Substitutions in a nanobody against a Dabb family protein

The target is a Dabb family protein from Flavobacteriaceae.

Target sequence: MKVDSNNFEPTFVHNVYFWLKNPNSEDDKKVFKTSLRKFLDASKYANTNFIGVAPNATRDVVDGSFTFSLLVSFTSVENQQKYQDEEAHLTFIEESAHLWDKVVVYDSTTI

Starting nanobody, numbered sequentially like the target: DVQLVESGGGLVQAGGSLRLSCAASGFTLSRSIMYWGRQAPGKGREWVSGIGGGDAGTAYASSVKGRFTISRDNAKNTLYLQMNNLKPEDTALYYCVKIRIKPVGPGVFIPEPQYWGQGTQVTVSS

Predicted complex (target, then binder):
């Protein structure tokens, strides 16, 4: 994905970390990624997004135990709430939550 | 009232097959996140296979992948587990579960059992 210059200026950032029940299952990871990408592509309110994995080597102070990470930016707090209420968001939960072990969310606003 | 009623268990020879059923009432199975669990005598509960709502995929524990198939019949509101090539270590009480996503701390969510059935016994003889 090409990042357009230095214009990452979100008002609100939504960070989500997923632990899957079977983190070494390529089939499970494929189902999860496909469903998440479908949701993000359908969302009307997510500004930018990033889906990641823990890097192979991490410093001792870095928790790399998650299976996937998600970062979503929003141009407003209101858009984050609308994103939460989207039918596509509910569909993602319905399609993937049987795969989840734990989910951790950190939200932040711009300084 | 929500109920989940398992059936189809029994005694079977190693290498054999059984199909378990989980009849659901009080909610729409087709939109629910469900799984089959099992508990062998003297052991903890083991997650076996799960299915998402809608046209979502399925998932399997490594110990049963390729031998077990989870499915549902939306018209009958019934969940199934087809178990093939059964082994003595598959001996357990099998139960179906509807899950919900539960907050368990600030920003932390887990899937957890919301409703479960009494189970159906599967015994695999050598």
């Amino acid at each position: 994905m090409k990042v357009d210059s230095n214009n990452f200026e979100p008002t609100f950032v939504h960070n989500v970390y997923f632990w899957l029940k079977n983190p070494n299952s390529e089939d499970d990871k494929k189902v999860f990624k496909t469903s998440l990408r479908k949701f993000l592509d359908a969302s009307k309110y997510a500004n930018t997004n990033f889906i990641g994995v823990a890097p192979n080597a991490t410093r001792d102070v870095v928790d790399g135990s998650f299976t996937f990470s998600l970062l979503v930016s929003f141009t407003s707090v209101e858009n984050q709430q609308k994103y939460q209420d989207e039918e596509a968001h509910l569909t993602f939960i319905e399609e993937s939550a049987h795969l989840w072990d734990k989910v951790v969310v950190y939200d932040s606003t711009t300084i | 009232d929500v109920q989940l009623v398992e059936s189809g268990g029994g005694l079977v020879q190693a290498g054999g097959s059984l199909r378990l059923s989980c009849a659901a009432s009080g909610f729409t199975l087709s939109r629910s996140i469900m799984y089959w669990g099992r508990q062998a005598p003297g052991k903890g509960r083991e997650w076996v296979s799960g299915i998402g709502g809608g046209d979502a995929g399925t998932a399997y524990a490594s110990s049963v992948k390729g031998r077990f198939t989870i499915s549902r019949d939306n018209a009958k509101n019934t969940l199934y587990l087809q178990m093939n090539n059964l082994k003595p270590e598959d001996t357990a009480l099998y139960y179906c579960v509807k899950i919900r996503i539960k907050p368990v701390g600030p920003g932390v969510f887990i899937p957890e059992p919301q409703y479960w059935g009494q189970g159906t016994q599967v015994t695999v003889s050598s």

Every structure and effect on binding here is a computational prediction, not a measurement.

The first variant pairs A56G in CDR2 with F109L in CDR3. Binder Ala56 rests against target Glu95, while binder Phe109 lies on target Val105 and hydrogen-bonds, backbone to backbone, with target Val103. The predicted effect on binding is favorable, and both substitutions are kept. Leu109 retains the backbone bond, but packing thins at both positions and between binder Pro111 and target Asp101, so the contacts do not explain the gain.

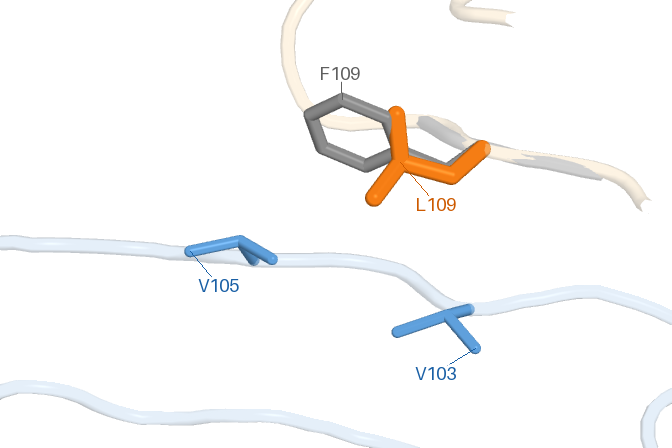
F109L beside target Val103 and Val105, with the old side chain gray, the new one orange and target residues blue. Dashes in these pictures mark polar contacts in a single prediction; the text goes by what most predictions agree on, which may be fewer bonds.

Next come I51L and G57D in CDR2, where Ile51 grazes target His98 and the Gly57 backbone hydrogen-bonds to it. Introduce them and you get a steep decline in predicted binding, so neither stays. The variant cannot be placed reliably on the target. Aspartate may be unwelcome near acidic target Glu95, although its effect is not isolated.

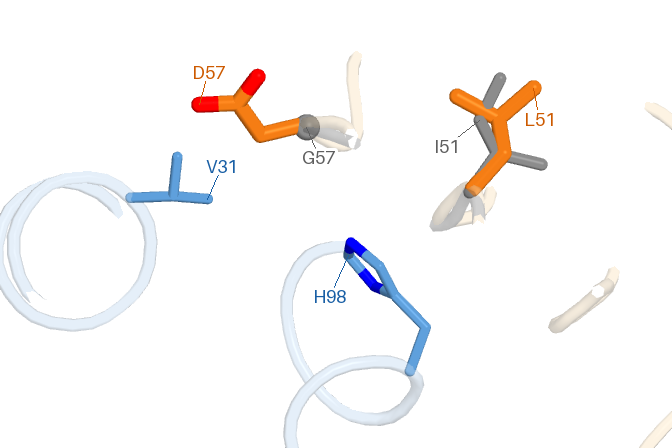
G57D and I51L laid onto the earlier pose, near target Val31 and His98.

I51A and G52F change that same isoleucine and its neighbor Gly52, whose backbone also bonds to target His98. They presumably make the binder inferior to the running best and are dropped. Phe52 packs against target Glu94 and His98, but binder Ile33 and Gly57 lose their His98 contacts, and framework Trp47 leaves target Lys21. The ring may wedge the surfaces apart.

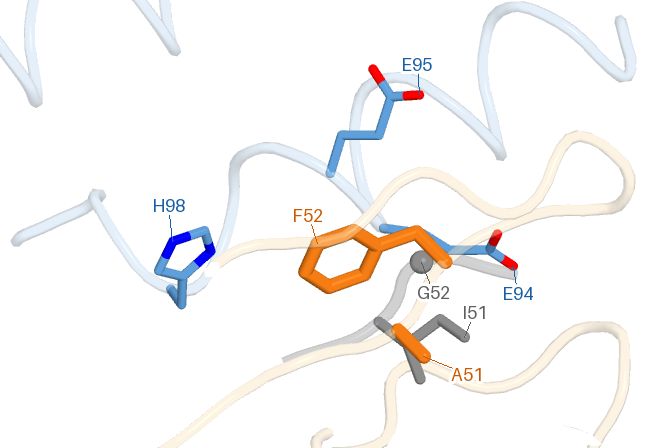
G52F and I51A near target Glu94, Glu95 and His98, with the old binder laid onto the new pose.

R31Y, A59E and P111K span all three CDRs. Arg31 forms a salt bridge with target Glu94, Ala59 skims target Asp28, His98 and Leu99, and Pro111 leans on target Trp100. The computed call is strongly unfavorable, leaving the running best unchanged. No convincing complex emerges, perhaps because a charge pair is removed while an acid arrives near target Asp28.

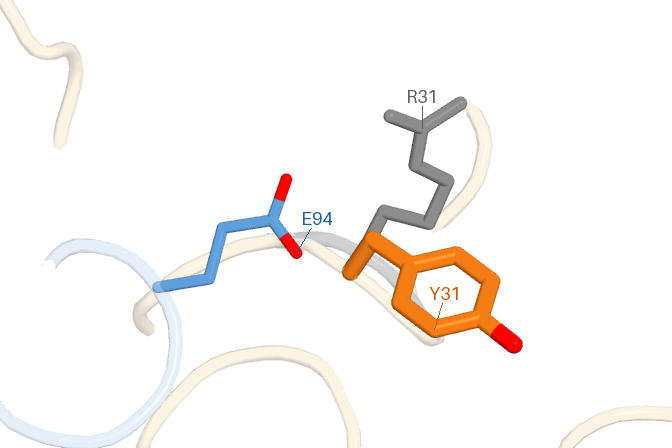
R31Y laid onto the earlier pose, beside target Glu94.

I33V shortens a CDR1 side chain that sits against target Ala97 and His98. Make this substitution and predicted binding improves, so it is carried forward. Val33 keeps both contacts and adds target Glu94, suggesting that the smaller branched side chain fits this helix more snugly.

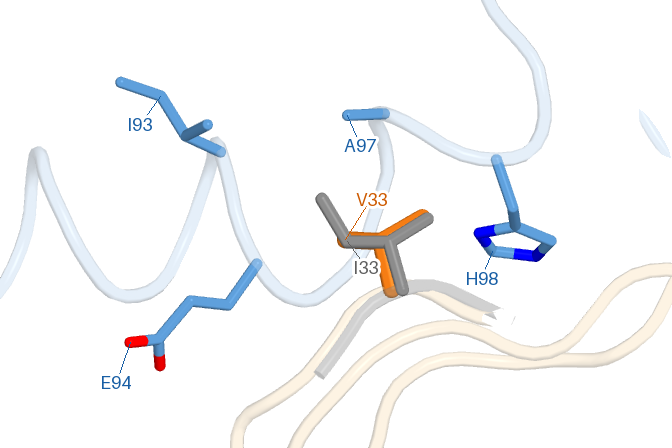
I33V with target Ile93, Glu94, Ala97 and His98.

G56S, G57I and G107N replace three binder glycines. Gly56 brushes target Glu95, Gly57 bonds to target His98, and Gly107 in CDR3 pairs with the backbone of target Val105. The variant is expected to bind less well than the running best and is set aside. Both bonds survive, Ile57 adds packing, and binder Asp55 gains a salt bridge to target Lys38, but binder Val108 loses target Lys102. Backbone strain might outweigh the additions.

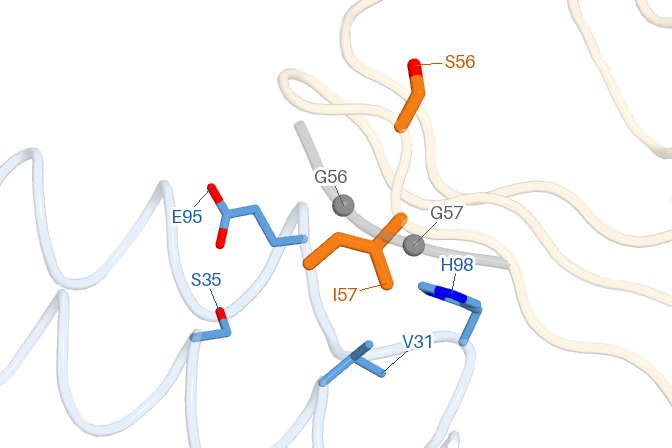
G57I and G56S near target Val31, Ser35, Glu95 and His98.

I51T puts a polar residue where binder Ile51 just reaches target His98. The predicted effect is neutral, and isoleucine stays. Threonine makes the same marginal contact, so this side chain probably contributes little to the interface.

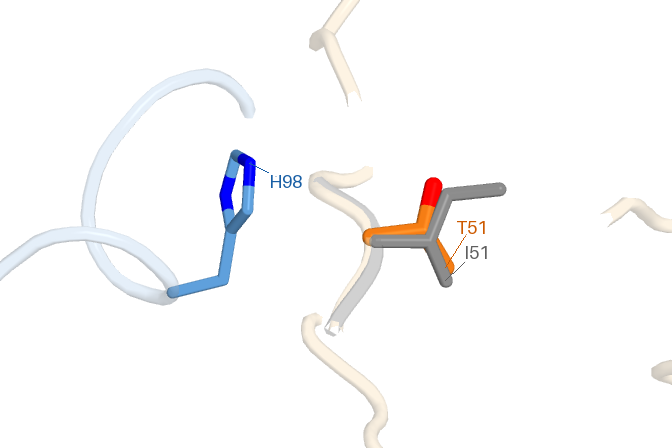
I51T beside target His98.

G52R and D55N alter CDR2 where Gly52 bonds to target His98 and Asp55 sits near the like charge of target Glu95. Introduce both and modelled binding falls sharply, so they are discarded. No dependable pose results. Any relief from removing the acid is probably overwhelmed by crowding from arginine.

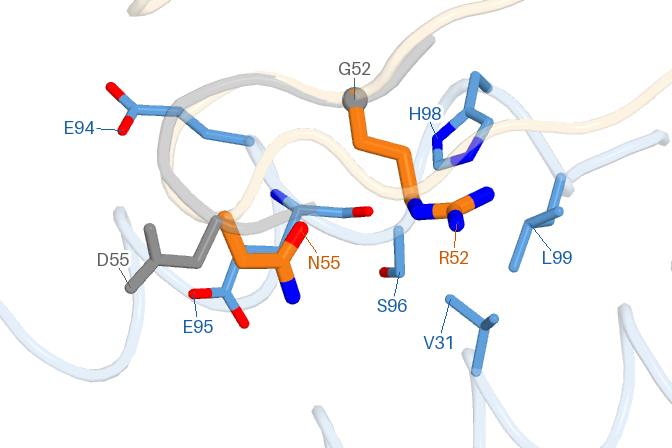
G52R and D55N laid onto the earlier pose, near target Glu94, Glu95 and His98.

G50L and G57M enlarge two CDR2 glycines, the first grazing target His98 and the second bonded to it. They presumably leave the binder far inferior to the running best, and neither is retained. Its placement becomes uncertain, possibly because two large side chains cannot fit around the histidine.

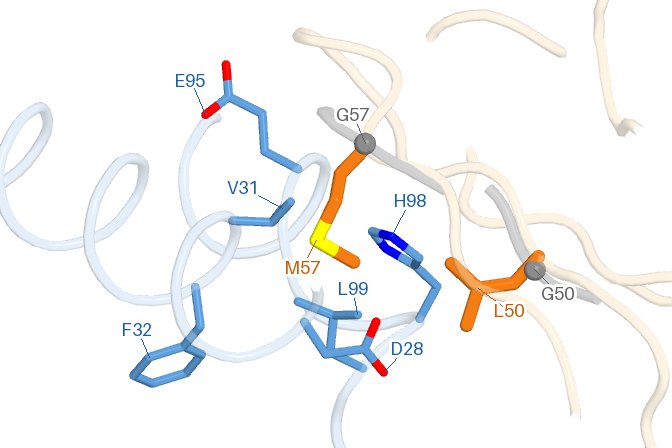
G57M and G50L laid onto the earlier pose, near target Asp28, Val31, His98 and Leu99.

G53D and G107R put charges on binder glycines that bond to the backbones of target Glu94 and Val105, respectively. The computational verdict is heavily unfavorable, and the running best stands. The variant has no trustworthy pose. Disturbing backbone anchors in both CDR2 and CDR3 is a plausible cause.

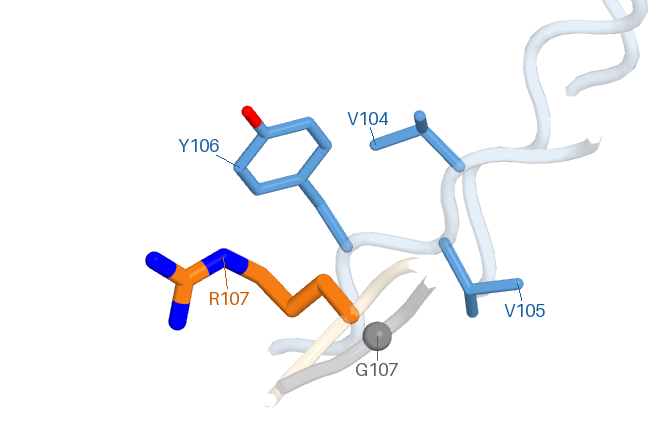
G107R near target Val104, Val105 and Tyr106.

G53L, T58S and L109R follow. Binder Gly53 and Leu109 bond to the backbones of target Glu94 and Val103, while binder Thr58 skims target Asp28 and His98. Together they bring a large drop in predicted binding and are rejected. No clear binding mode remains. Leucine may obstruct the close approach at position 53, though arginine could also contribute.

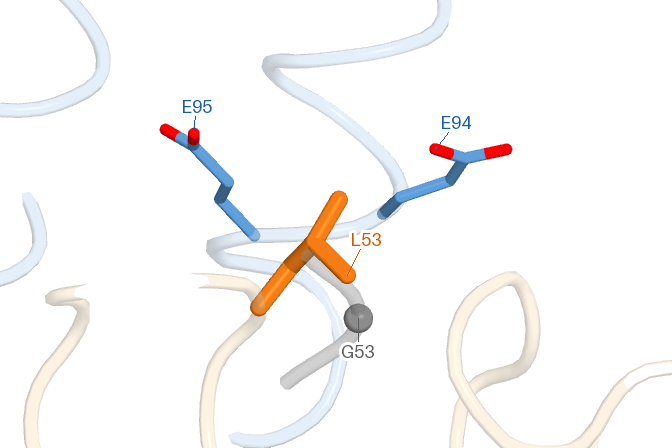
G53L laid onto the earlier pose, beside target Glu94 and Glu95.

G52L, A59Q and I101V change the glycine bonded to target His98, the alanine at that histidine's edge, and a CDR3 isoleucine resting on target Trp100. Expected binding is far below that of the running best, so none is kept. The complex is poorly defined, which again suggests crowding around target His98.

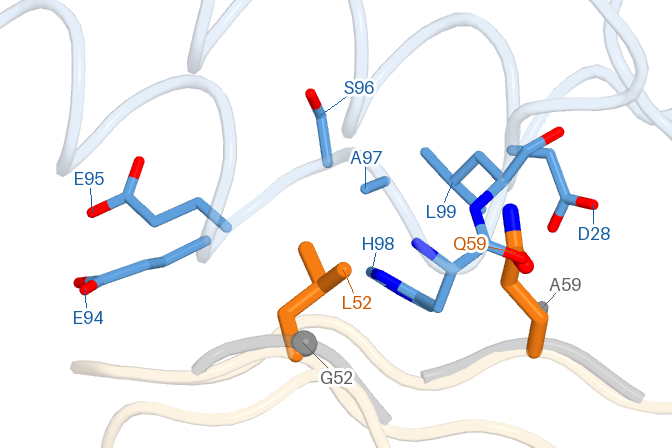
G52L and A59Q laid onto the earlier pose, near target Asp28, Glu94, His98 and Leu99.

L29I in CDR1 joins P103R and G105A in CDR3, all at positions without consistent target contact. The predicted effect is favorable, and all three enter the running best. The new residues make no steady contact either. Loop shape may be responsible, but the contacts offer no explanation.

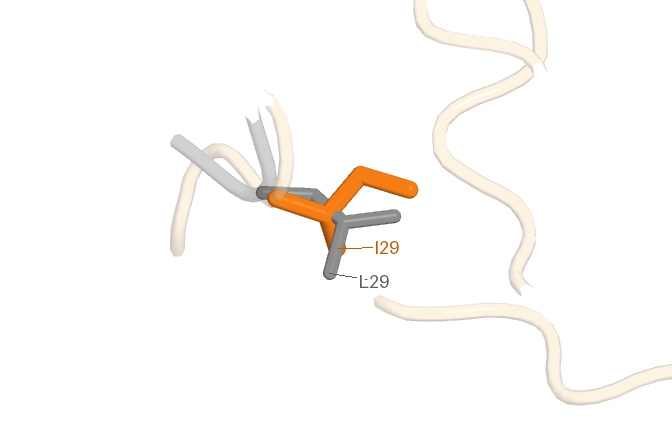
L29I, with no target residue close enough to draw.

D55S removes the binder acid near target Glu95, while I101L and P111I replace two residues that press on target Trp100. Combine them and you get much weaker predicted binding, so they are dropped. No reliable arrangement is found. The tryptophan may need particular shapes, or CDR3 may depend on proline's rigidity.

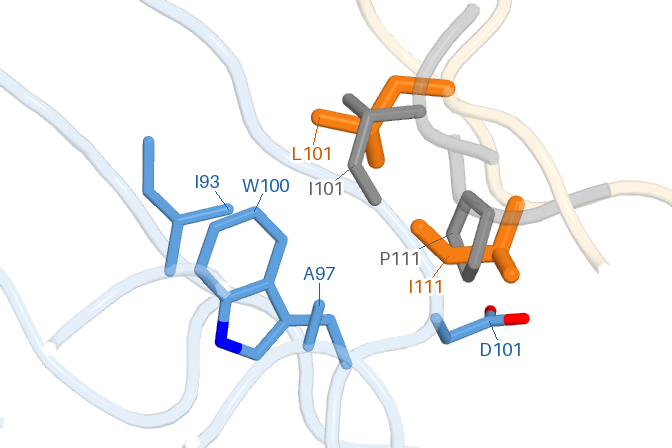
P111I and I101L near target Ile93, Ala97, Trp100 and Asp101.

R31W and A59K replace binder Arg31, now salt-bridged to target Glu87 and Glu94, and binder Ala59, which skims target Asp28, His98 and Leu99. The variant is presumably much inferior to the running best and goes no further. It lacks a credible pose. As with R31Y and A59E, lost charge pairing and extra bulk are both candidate causes.

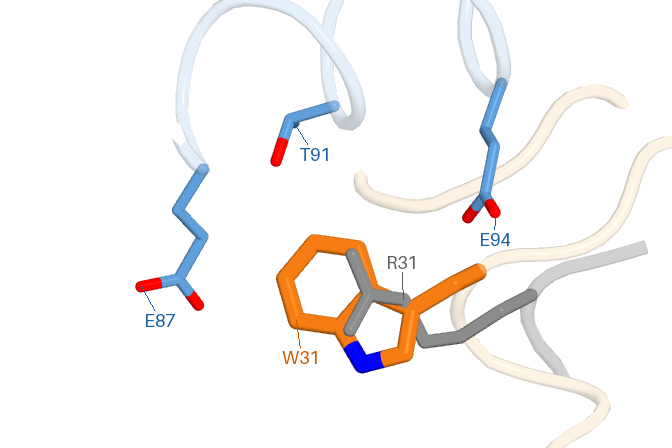
R31W near target Glu87, Thr91 and Glu94.

G57N and I99E change the glycine bonded to target His98 and a CDR3 isoleucine lying against target Ala97. The computed call is favorable, and both are adopted. Asn57 keeps the backbone bond, packs against target Val31 and hydrogen-bonds to the backbone of target Glu95, while Glu99 forms a salt bridge with target Lys21. CDR3 also gains packing on target Asp101 and Val103. These additions apparently outweigh losing binder Gly52's bond to target His98 and binder Val33's contact with target Glu94, but neither substitution can take sole credit.

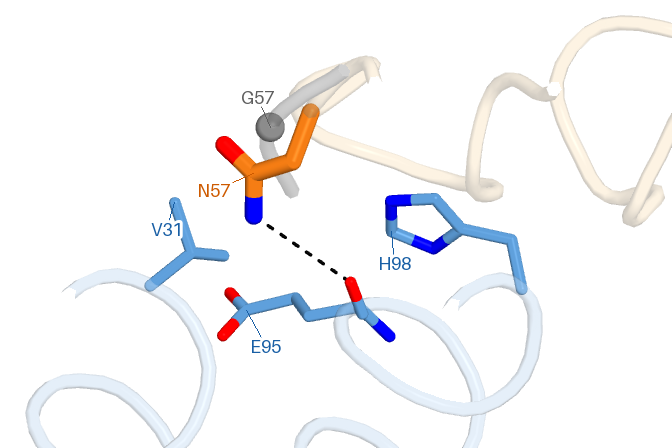
G57N with target Val31, Glu95 and His98.

G107R now appears alone, at the glycine paired with the backbone of target Val105. Introduce it and predicted binding declines steeply, so glycine stays. Arg107 keeps the bond and packs against target Val105 and Tyr106. Elsewhere, binder Gly52 regains its bond to target His98, while binder Asn57 loses its bond to target Glu95. These small shifts hardly explain so large a loss; the loop may need glycine's backbone freedom.

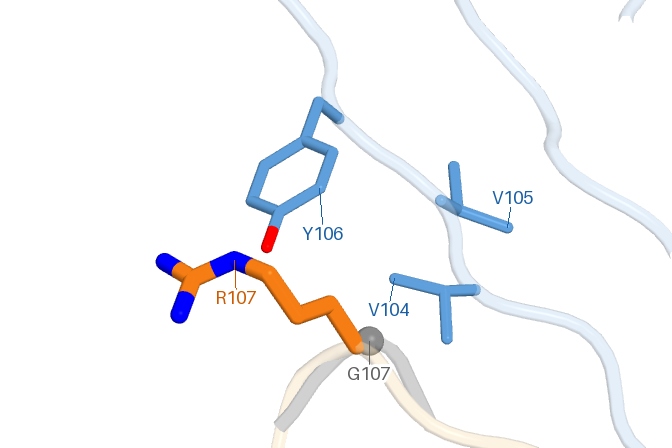
G107R beside target Val104, Val105 and Tyr106.

G52K, G53Y and E99I alter binder residues that respectively graze target Glu94 and His98, bond to the backbone of target Glu94, and pair with target Lys21. They presumably make the binder far poorer than the running best and are discarded. No settled pose appears, plausibly because CDR2 is crowded and a salt bridge is removed.

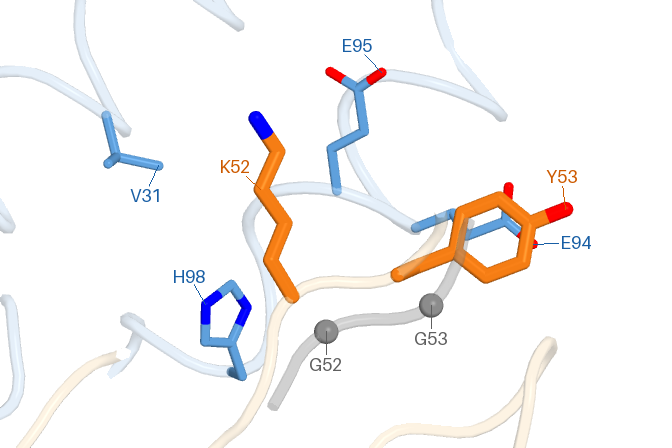
G53Y and G52K laid onto the earlier pose, near target Val31, Glu94, Glu95 and His98.

The overall best carries L29I, I33V, A56G, G57N, I99E, P103R, G105A and F109L. Its interface is confidently modelled, and it is predicted to bind far better than the start.

Final sequence: DVQLVESGGGLVQAGGSLRLSCAASGFTISRSVMYWGRQAPGKGREWVSGIGGGDGNTAYASSVKGRFTISRDNAKNTLYLQMNNLKPEDTALYYCVKERIKRVAPGVLIPEPQYWGQGTQVTVSS

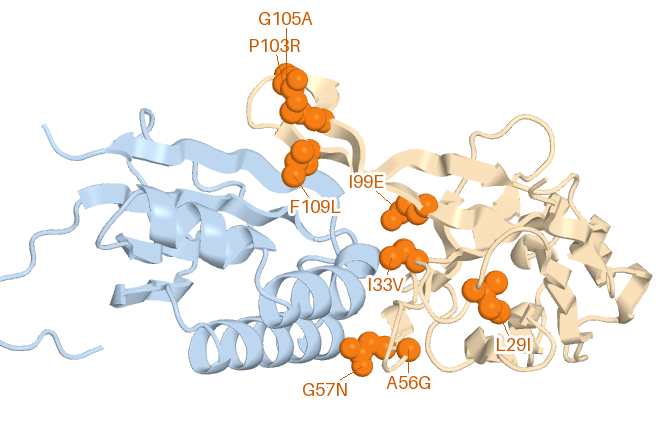
The final complex, with the target pale blue, the binder pale orange and side chains that differ from the start as orange spheres.

The predictions favor a binder that holds two neighboring surfaces. Against the target helix from Glu94 to His98, they favor compact binder residues: Val33, Gly52, Gly53 and Ala59. Around these sit polar partners, with binder Asn57 bonding to the helix and binder Arg31, Lys65 and Glu99 pairing with target Glu94, Asp27 and Lys21. Along the target strand from Asp101 to Val105, they favor backbone pairing through binder Gly107 and Leu109 and nonpolar packing from binder Val108 and Ile110, with binder Ile101 and Pro111 on the adjacent target Trp100.

The predictions disfavor arginine at binder position 107 and, on evidence from combined substitutions only, bulk at 52, 53 or 59, aromatic replacements for Arg31, and changes to Pro111. Extra contacts alone do not ensure better predicted binding, especially where they cost a glycine that lies close to the target.